The starting design was an 81-residue minibinder of three helices and a short C-terminal tail, modelled against gamma-glutamylcyclotransferase from an Anaerolineales bacterium.

Target sequence: MAKETTLGMYPFFVYGTLLPGQPNAVLWQRCVERVEEAVLENGRLYSLGHFPMLIEAEGGAVKGVLLTVRAAAYKQVLVRFDWLEAGAYRRVLRRVLTENGRLAEAWTYVGWPEYVVGRPLIANGDWRNYT

Starting binder sequence: SEELKRKQKEYKEILEKKLEIIKKEFEKAVKNVPEGDEEKIEELKELFSEPKDILKEIMKKIDESGDLRELEKAESKYLGI

Structure prediction before any mutation:
Amino acid sequence: MAKETTLGMYPFFVYGTLLPGQPNAVLWQRCVERVEEAVLENGRLYSLGHFPMLIEAEGGAVKGVLLTVRAAAYKQVLVRFDWLEAGAYRRVLRRVLTENGRLAEAWTYVGWPEYVVGRPLIANGDWRNYT
Amino acid sequence: SEELKRKQKEYKEILEKKLEIIKKEFEKAVKNVPEGDEEKIEELKELFSEPKDILKEIMKKIDESGDLRELEKAESKYLGI
Repeated sequence: MAKETTLGMYPFFVYGTLLPGQPNAVLWQRCVERVEEAVLENGRLYSLGHFPMLIEAEGGAVKGVLLTVRAAAYKQVLVRFDWLEAGAYRRVLRRVLTENGRLAEAWTYVGWPEYVVGRPLIANGDWRNYT
Repeated sequence: SEELKRKQKEYKEILEKKLEIIKKEFEKAVKNVPEGDEEKIEELKELFSEPKDILKEIMKKIDESGDLRELEKAESKYLGI
């Protein structure tokens, strides 16, 4: 007897095209009850042109937002995010630190190191003002 | 140009991989539905049809791109997180 919805419902940490004001924010913006600034420790962010990729690495930090999705919309948002990442990222649970100091477990989409060979590092870990 | 066609092929291959993953995830979800629950099957079909339709429309726009600038516009949405 499974309670997968309750046990598997986690917020989403987003750091790229899903950020508020970014092209794919429409996929979640009417579905959330809370949006919080957050940081994922031990990650580095690379530019692939029009979107970034997070690679796990000691000593880095990635800035983004933590999205708490309403229960009624959770499956839809999960499917939307999973197909957006499909083929290039993997979805993992990672801890992020919100701006008020709270540590939260969140779905995070991480890439593969071979995809970022020769790509620019985003030194401050923040996609929003990268040029 | 050769660069345009090369990038069109590359981006379409990425989108085709996304479609295959969506198909696999749909099949996995259907496999977990209790026998005879037709209403749940229809719910899943509706849920997974949106990403399929979006990806097919993006592939059409990639094929219709006339230069690298148009191709980059088609790429910047729905190809990465």

Binder helix 2 lay along a target helix, with L47 against target K75, Q76 and V79, F48 against V79, and E50 forming a salt bridge to R80. Binder I22, P51, I54 and L55 gathered around target W83. In the tail, G80 and I81 hydrogen-bonded to target T17, while the I81 side chain sat among target Y15, L18, L84, E85, Y89 and Y109.

Every structure and change in binding described here came from computational prediction, not measurement. Mutations always refer to the binder, and each variant was built from and compared with the best design so far, called the working design.

## Variant 1

S76→Q with I81→G left predicted affinity about unchanged. Serine had only grazed target T17 and P23, whereas the longer glutamine reached target H50. Glycine gave up isoleucine's packing but kept the backbone bonds to target T17 and added one to E85. Gains and losses may have balanced, and the starting design was retained.

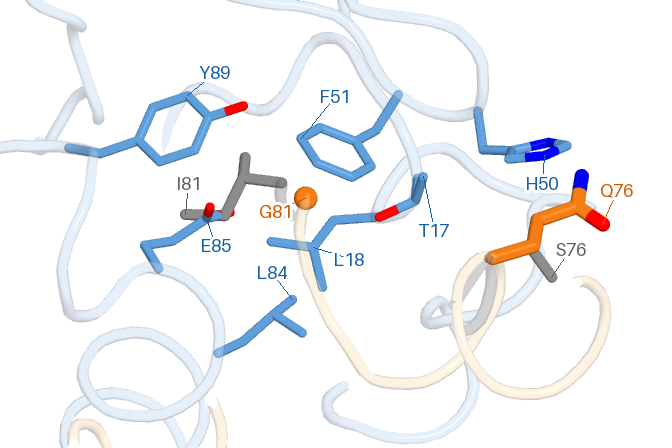
I81→G and S76→Q near target T17, H50, E85 and Y89, with old side chains gray, new ones orange and target residues blue. Here and below, any dashes link polar atoms that lie close in one sampled model; the text goes by what most predictions agree on, which may be fewer bonds.

## Variant 2

The pair I54→V and I81→V ranked lower. Each mutation removed one carbon from a packed side chain, the first against target W83 and the second near target L18 and Y89. The variant could not be placed reliably, so looser packing remained only a possible explanation.

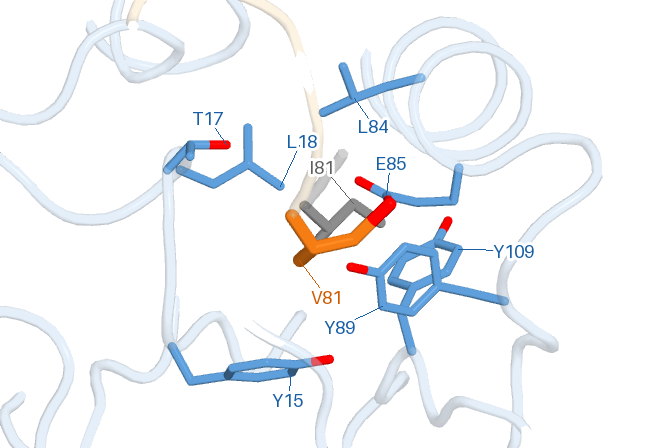
I81→V among target Y15, L18, L84 and Y89.

## Variant 3

Predicted affinity fell with E50→A, I54→Y and L79→F. Alanine could not maintain the salt bridge to target R80. Aromatic rings also replaced I54, beside target W83, and L79, which had brushed target F51 and L84. Lost charge pairing or crowding could have been responsible, but the binding mode was uncertain.

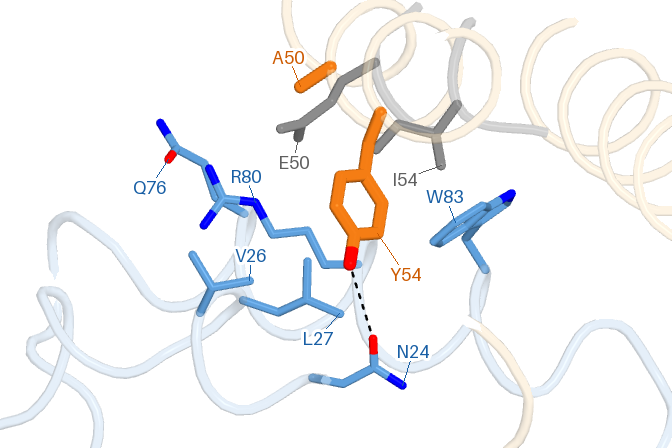
I54→Y and E50→A near target R80 and W83.

## Variant 4

E72→S and Y78→V were together predicted to be harmless. Position 72 made no lasting contact in either form. Valine lost tyrosine's packing on target N24, L27 and W83, suggesting that those contacts were dispensable. With no gain, neither mutation was kept.

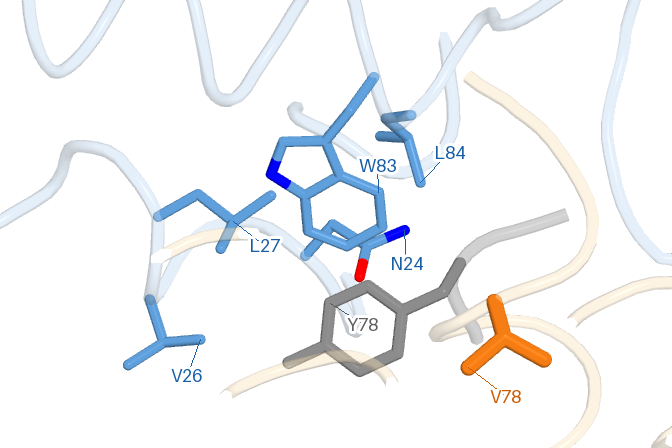
Y78→V beside target N24, L27 and W83.

## Variant 5

A variant carrying L47→Q, E72→D and Y78→W ranked worse, and no dependable complex emerged. Polar glutamine may have been a poor substitute for leucine against target V79 and the hydrocarbon portions of K75 and Q76. Position 78 had accepted a smaller residue, but might not have had room for tryptophan.

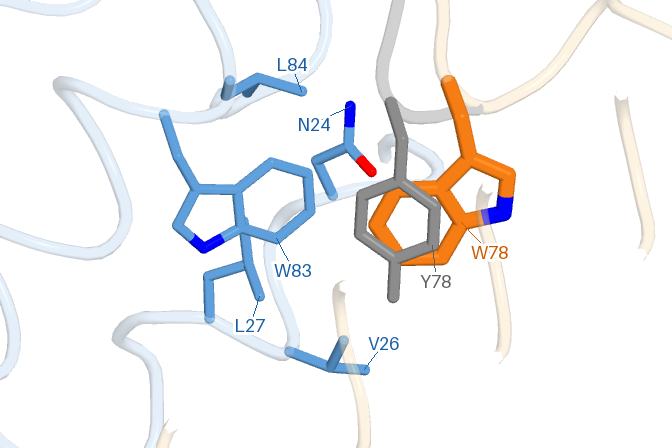
Y78→W near target N24, L27 and W83.

## Variant 6

With F48→Y, I58→A and S76→Q, predicted affinity rose sharply. Y48 still rested on target V79, position 58 stayed out of steady contact, and Q76 packed against target P23 and H50. Elsewhere, binder P51 reached target V79, binder E75 reached F51, and the backbone of binder K77 hydrogen-bonded to N24, while binder Y78 left N24 and L27.

The binder appeared to have settled differently against the target loops. No single mutation could be credited, particularly as S76→Q had also been part of the neutral variant 1. All three were carried into the new working design.

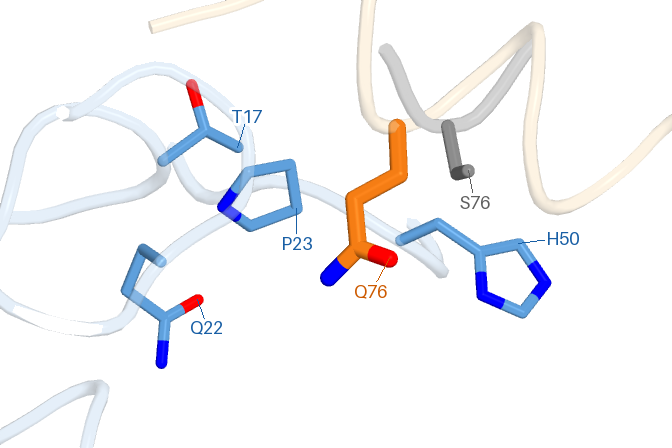
S76→Q beside target P23 and H50.

## Variant 7

Combining E50→K, G80→D and I81→L was predicted to be very harmful, leaving the binder's position unresolved. Lysine put a positive charge where glutamate had paired with target R80. Aspartate and leucine changed the shape of the tail, perhaps disturbing its bonds to target T17.

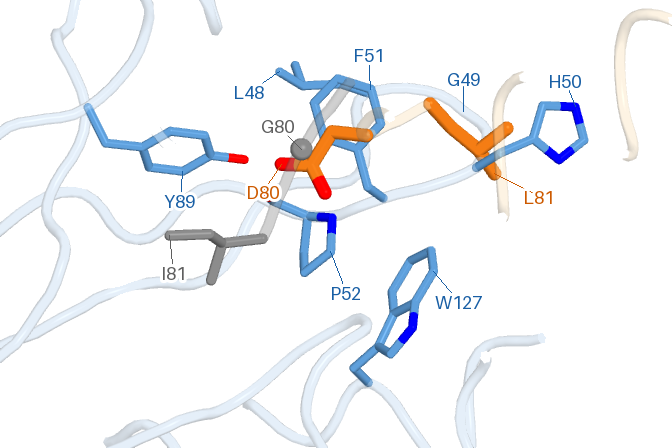
I81→L and G80→D overlaid on the earlier design's pose, near target H50, F51 and Y89.

## Variant 8

E25→D with L47→E ranked far lower and produced no trustworthy arrangement. Binder E25 had made no steady contact, so the likelier cause was a carboxylate replacing the leucine that covered target V79. The nearby positive charge of target K75 apparently did not compensate.

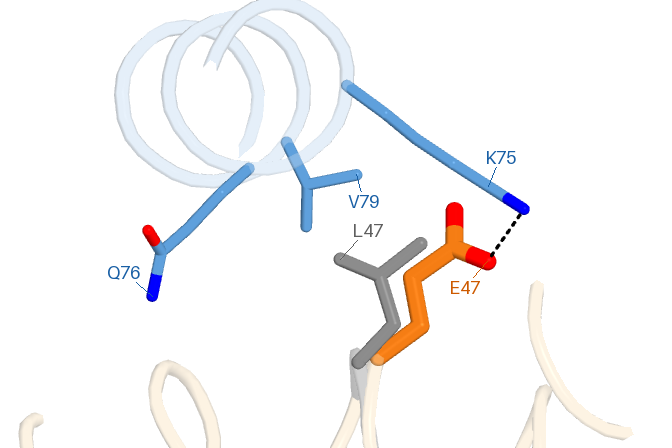
L47→E facing target K75, Q76 and V79.

## Variant 9

Predicted affinity was much lower for L47→W with E50→N. Tryptophan was hydrophobic but far bulkier than the leucine against target K75, Q76 and V79, and neutral asparagine could not form a salt bridge with target R80. Either might have mattered; the modelled placement was too doubtful to tell.

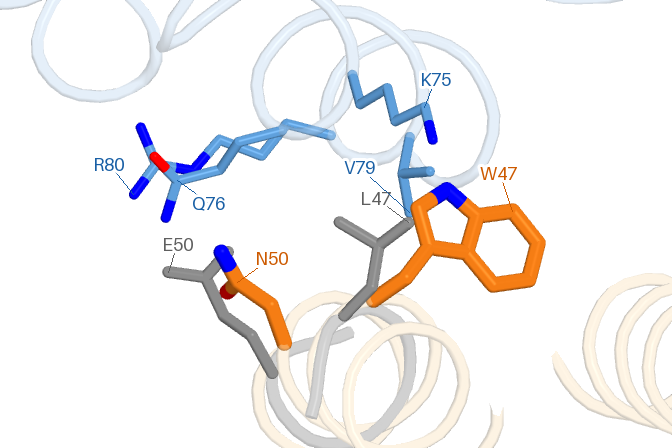
L47→W and E50→N superimposed on the earlier design's pose, beside target K75, Q76, V79 and R80.

## Variant 10

I22→V together with I81→G ranked higher. Valine preserved the packing on target W83. Glycine shed isoleucine's side-chain contacts and a hydrogen bond to target Y89, but remained bonded to the T17 backbone and gained a bond to E85. Binder Q76 also gained a hydrogen bond to the backbone of target H50, while binder K18 lost one to A86.

A more flexible tail may have favored these new polar contacts, although I81→G was not isolated and variant 1, which included it, had shown no gain. This pair entered the working design.

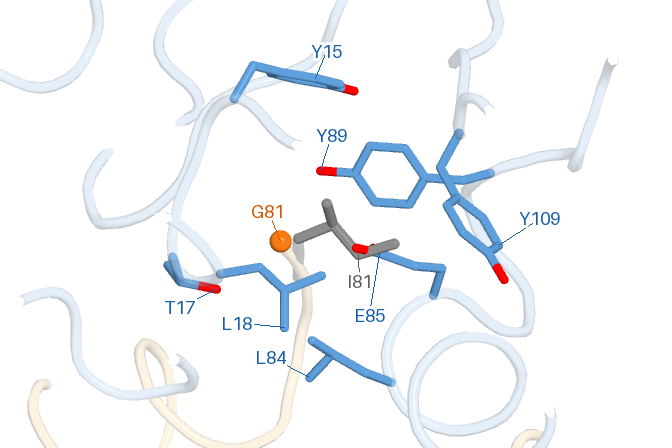
I81→G near target T17, L18, E85 and Y89.

## Variant 11

G80→S and G81→I caused a steep fall in predicted affinity. Serine hydrogen-bonded to target T17 and touched F51. The restored isoleucine, however, packed only on target Y89, and the backbone bonds from position 81 to T17 and E85 disappeared. The added side chains seemed to have unseated the tail.

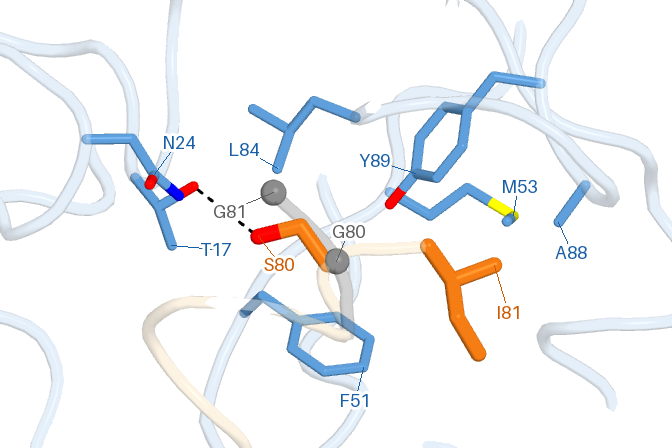
G81→I and G80→S near target T17, F51 and Y89, with the old binder laid onto the new pose.

## Variant 12

The mutations E50→L and G80→W ranked much worse, with no credible docking. Leucine removed the charge partner of target R80. Tryptophan put the largest side chain on a glycine whose backbone had bonded to target T17, plausibly crowding the tail.

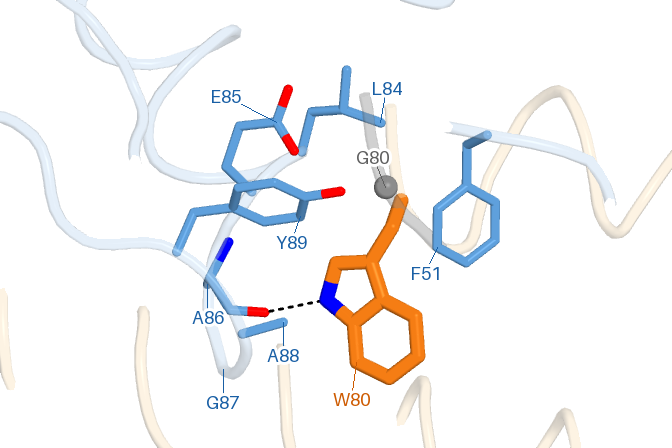
G80→W near target F51, L84 and Y89.

## Variant 13

For E75→Y, Q76→S and G80→S, predicted affinity was far lower. S80 kept the bond to target T17, packed on F51 and Y89, and bonded to the L84 backbone. However, positions 75 and 76 lost their hold on target P23, H50 and F51, binder E72 left H50, and binder K77 lost its bond to N24. The release of helix 3 probably outweighed the tail's new contacts.

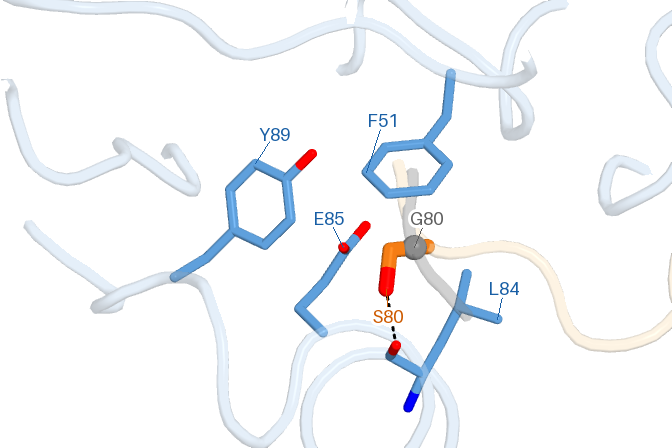
G80→S among target F51, L84, E85 and Y89.

## Variant 14

Y48→F, Y78→H and G81→R were jointly predicted to be strongly harmful, and the complex was poorly defined. Phenylalanine had previously packed on target V79, and Y78 now only skimmed target W83 and L84. That cast suspicion on the long, charged arginine, placed where glycine had bonded to target T17 and E85.

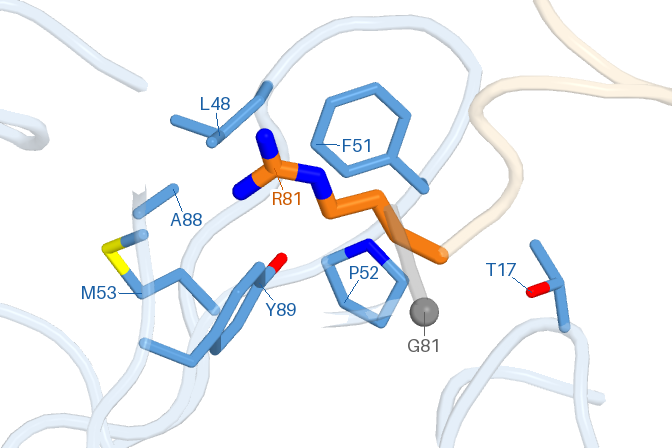
G81→R mapped onto the earlier design's pose, near target T17, F51 and Y89.

## Variant 15

Predicted affinity dropped greatly with E50→K, Q76→E and K77→E. Lysine again threatened repulsion from target R80. Glutamate at 76 lacked the amide donor that had presumably bonded to the target H50 backbone, and K77→E added another negative charge next door. Without a reliable structure, these explanations stayed tentative.

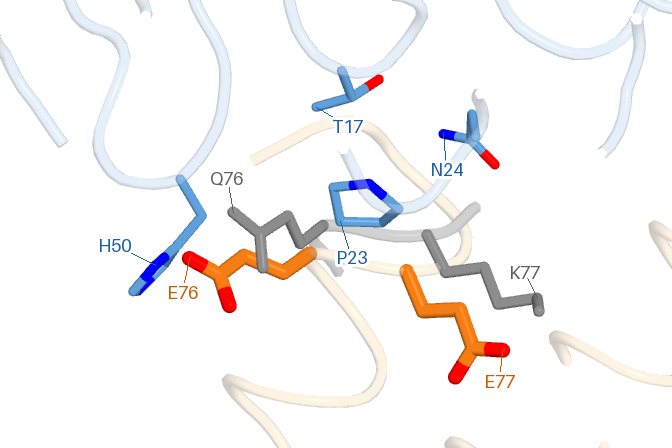
Q76→E and K77→E overlaid on the earlier design's pose, near target P23, N24 and H50.

## Variant 16

L47→W paired with G81→N ranked far worse, and its orientation was uncertain. Tryptophan may again have been too large against target K75, Q76 and V79, while asparagine may have hindered the terminal backbone's approach to target T17 and E85.

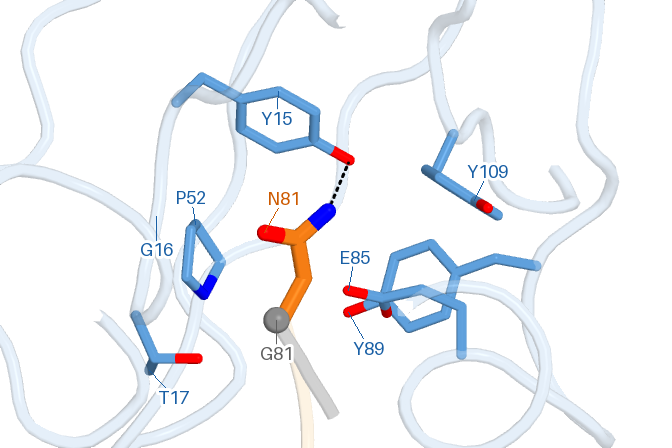
G81→N near target T17, E85 and Y89.

## Variant 17

Introducing Y48→T, E50→Q and E72→D lowered predicted affinity substantially. Threonine removed the ring on target V79, glutamine removed the charge facing R80, and aspartate shortened a side chain that had touched H50. No convincing complex was obtained to show which loss mattered.

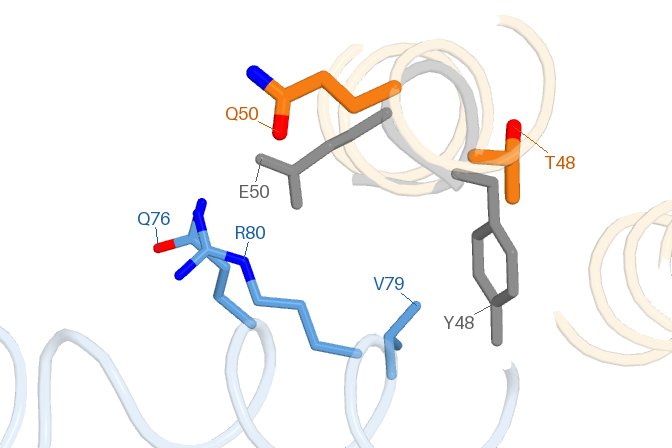
E50→Q and Y48→T placed on the earlier design's pose, beside target Q76, V79 and R80.

## Variant 18

K40→Y, L47→E and G80→F ranked much lower. Tyrosine removed a like charge near target K75 but made no steady contact, and E47 touched only K75, abandoning Q76 and V79. F80 packed on target F51, E85, G87, A88 and Y89, and the G81 backbone gained a bond to T17. Yet the hydrogen bonds from binder positions 76, 77 and 80 were lost, so the extra packing seemed a poor exchange.

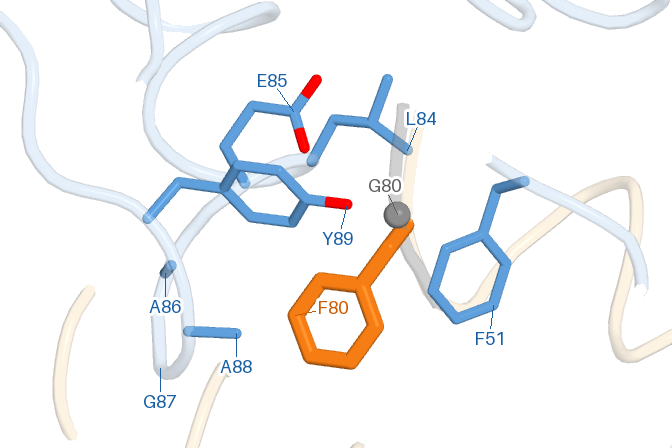
G80→F against target F51, E85, G87, A88 and Y89.

## The resulting design

Variant 10 was the best overall, carrying I22→V, F48→Y, I58→A, S76→Q and I81→G. It ranked far above the start, with a confidently predicted interface.

Final binder sequence: SEELKRKQKEYKEILEKKLEIVKKEFEKAVKNVPEGDEEKIEELKELYSEPKDILKEAMKKIDESGDLRELEKAEQKYLGG

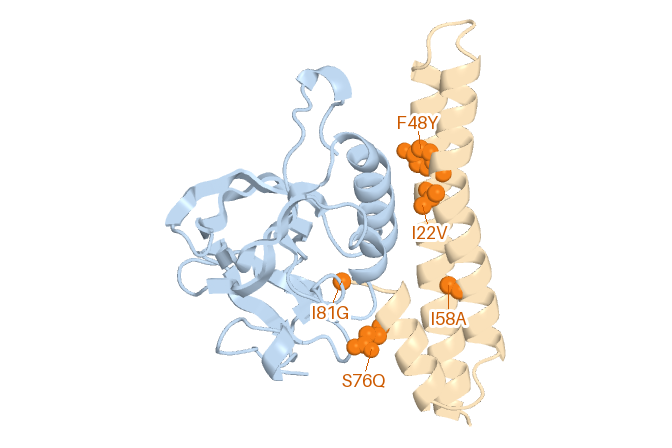
The final complex, with the target pale blue, the binder pale orange and side chains that differ from the start as orange spheres.

The predictions favored a hydrophobic face with an adjacent salt bridge against the target helix. Binder V22, P51, I54 and L55 supplied aliphatic packing around target W83, while leucine at 47 and an aromatic ring at 48 covered V79. Glutamate at 50 paired with target R80. Every variant replacing L47 or E50 ranked lower, although each also carried other mutations.

At the target loops, the predictions favored polar side chains and an accessible backbone. Binder E72, E75 and Q76 lay against target H50, with Q76 long enough to hydrogen-bond to its backbone, and the binder K77 backbone engaged N24. Glycines at 80 and 81 bonded to target T17, with G81 also reaching E85, whereas the ring at 78 appeared expendable. The modelled results argued against polar or oversized residues at 47, losing the negative charge at 50, and adding any side chain at 80, even one that offered more packing.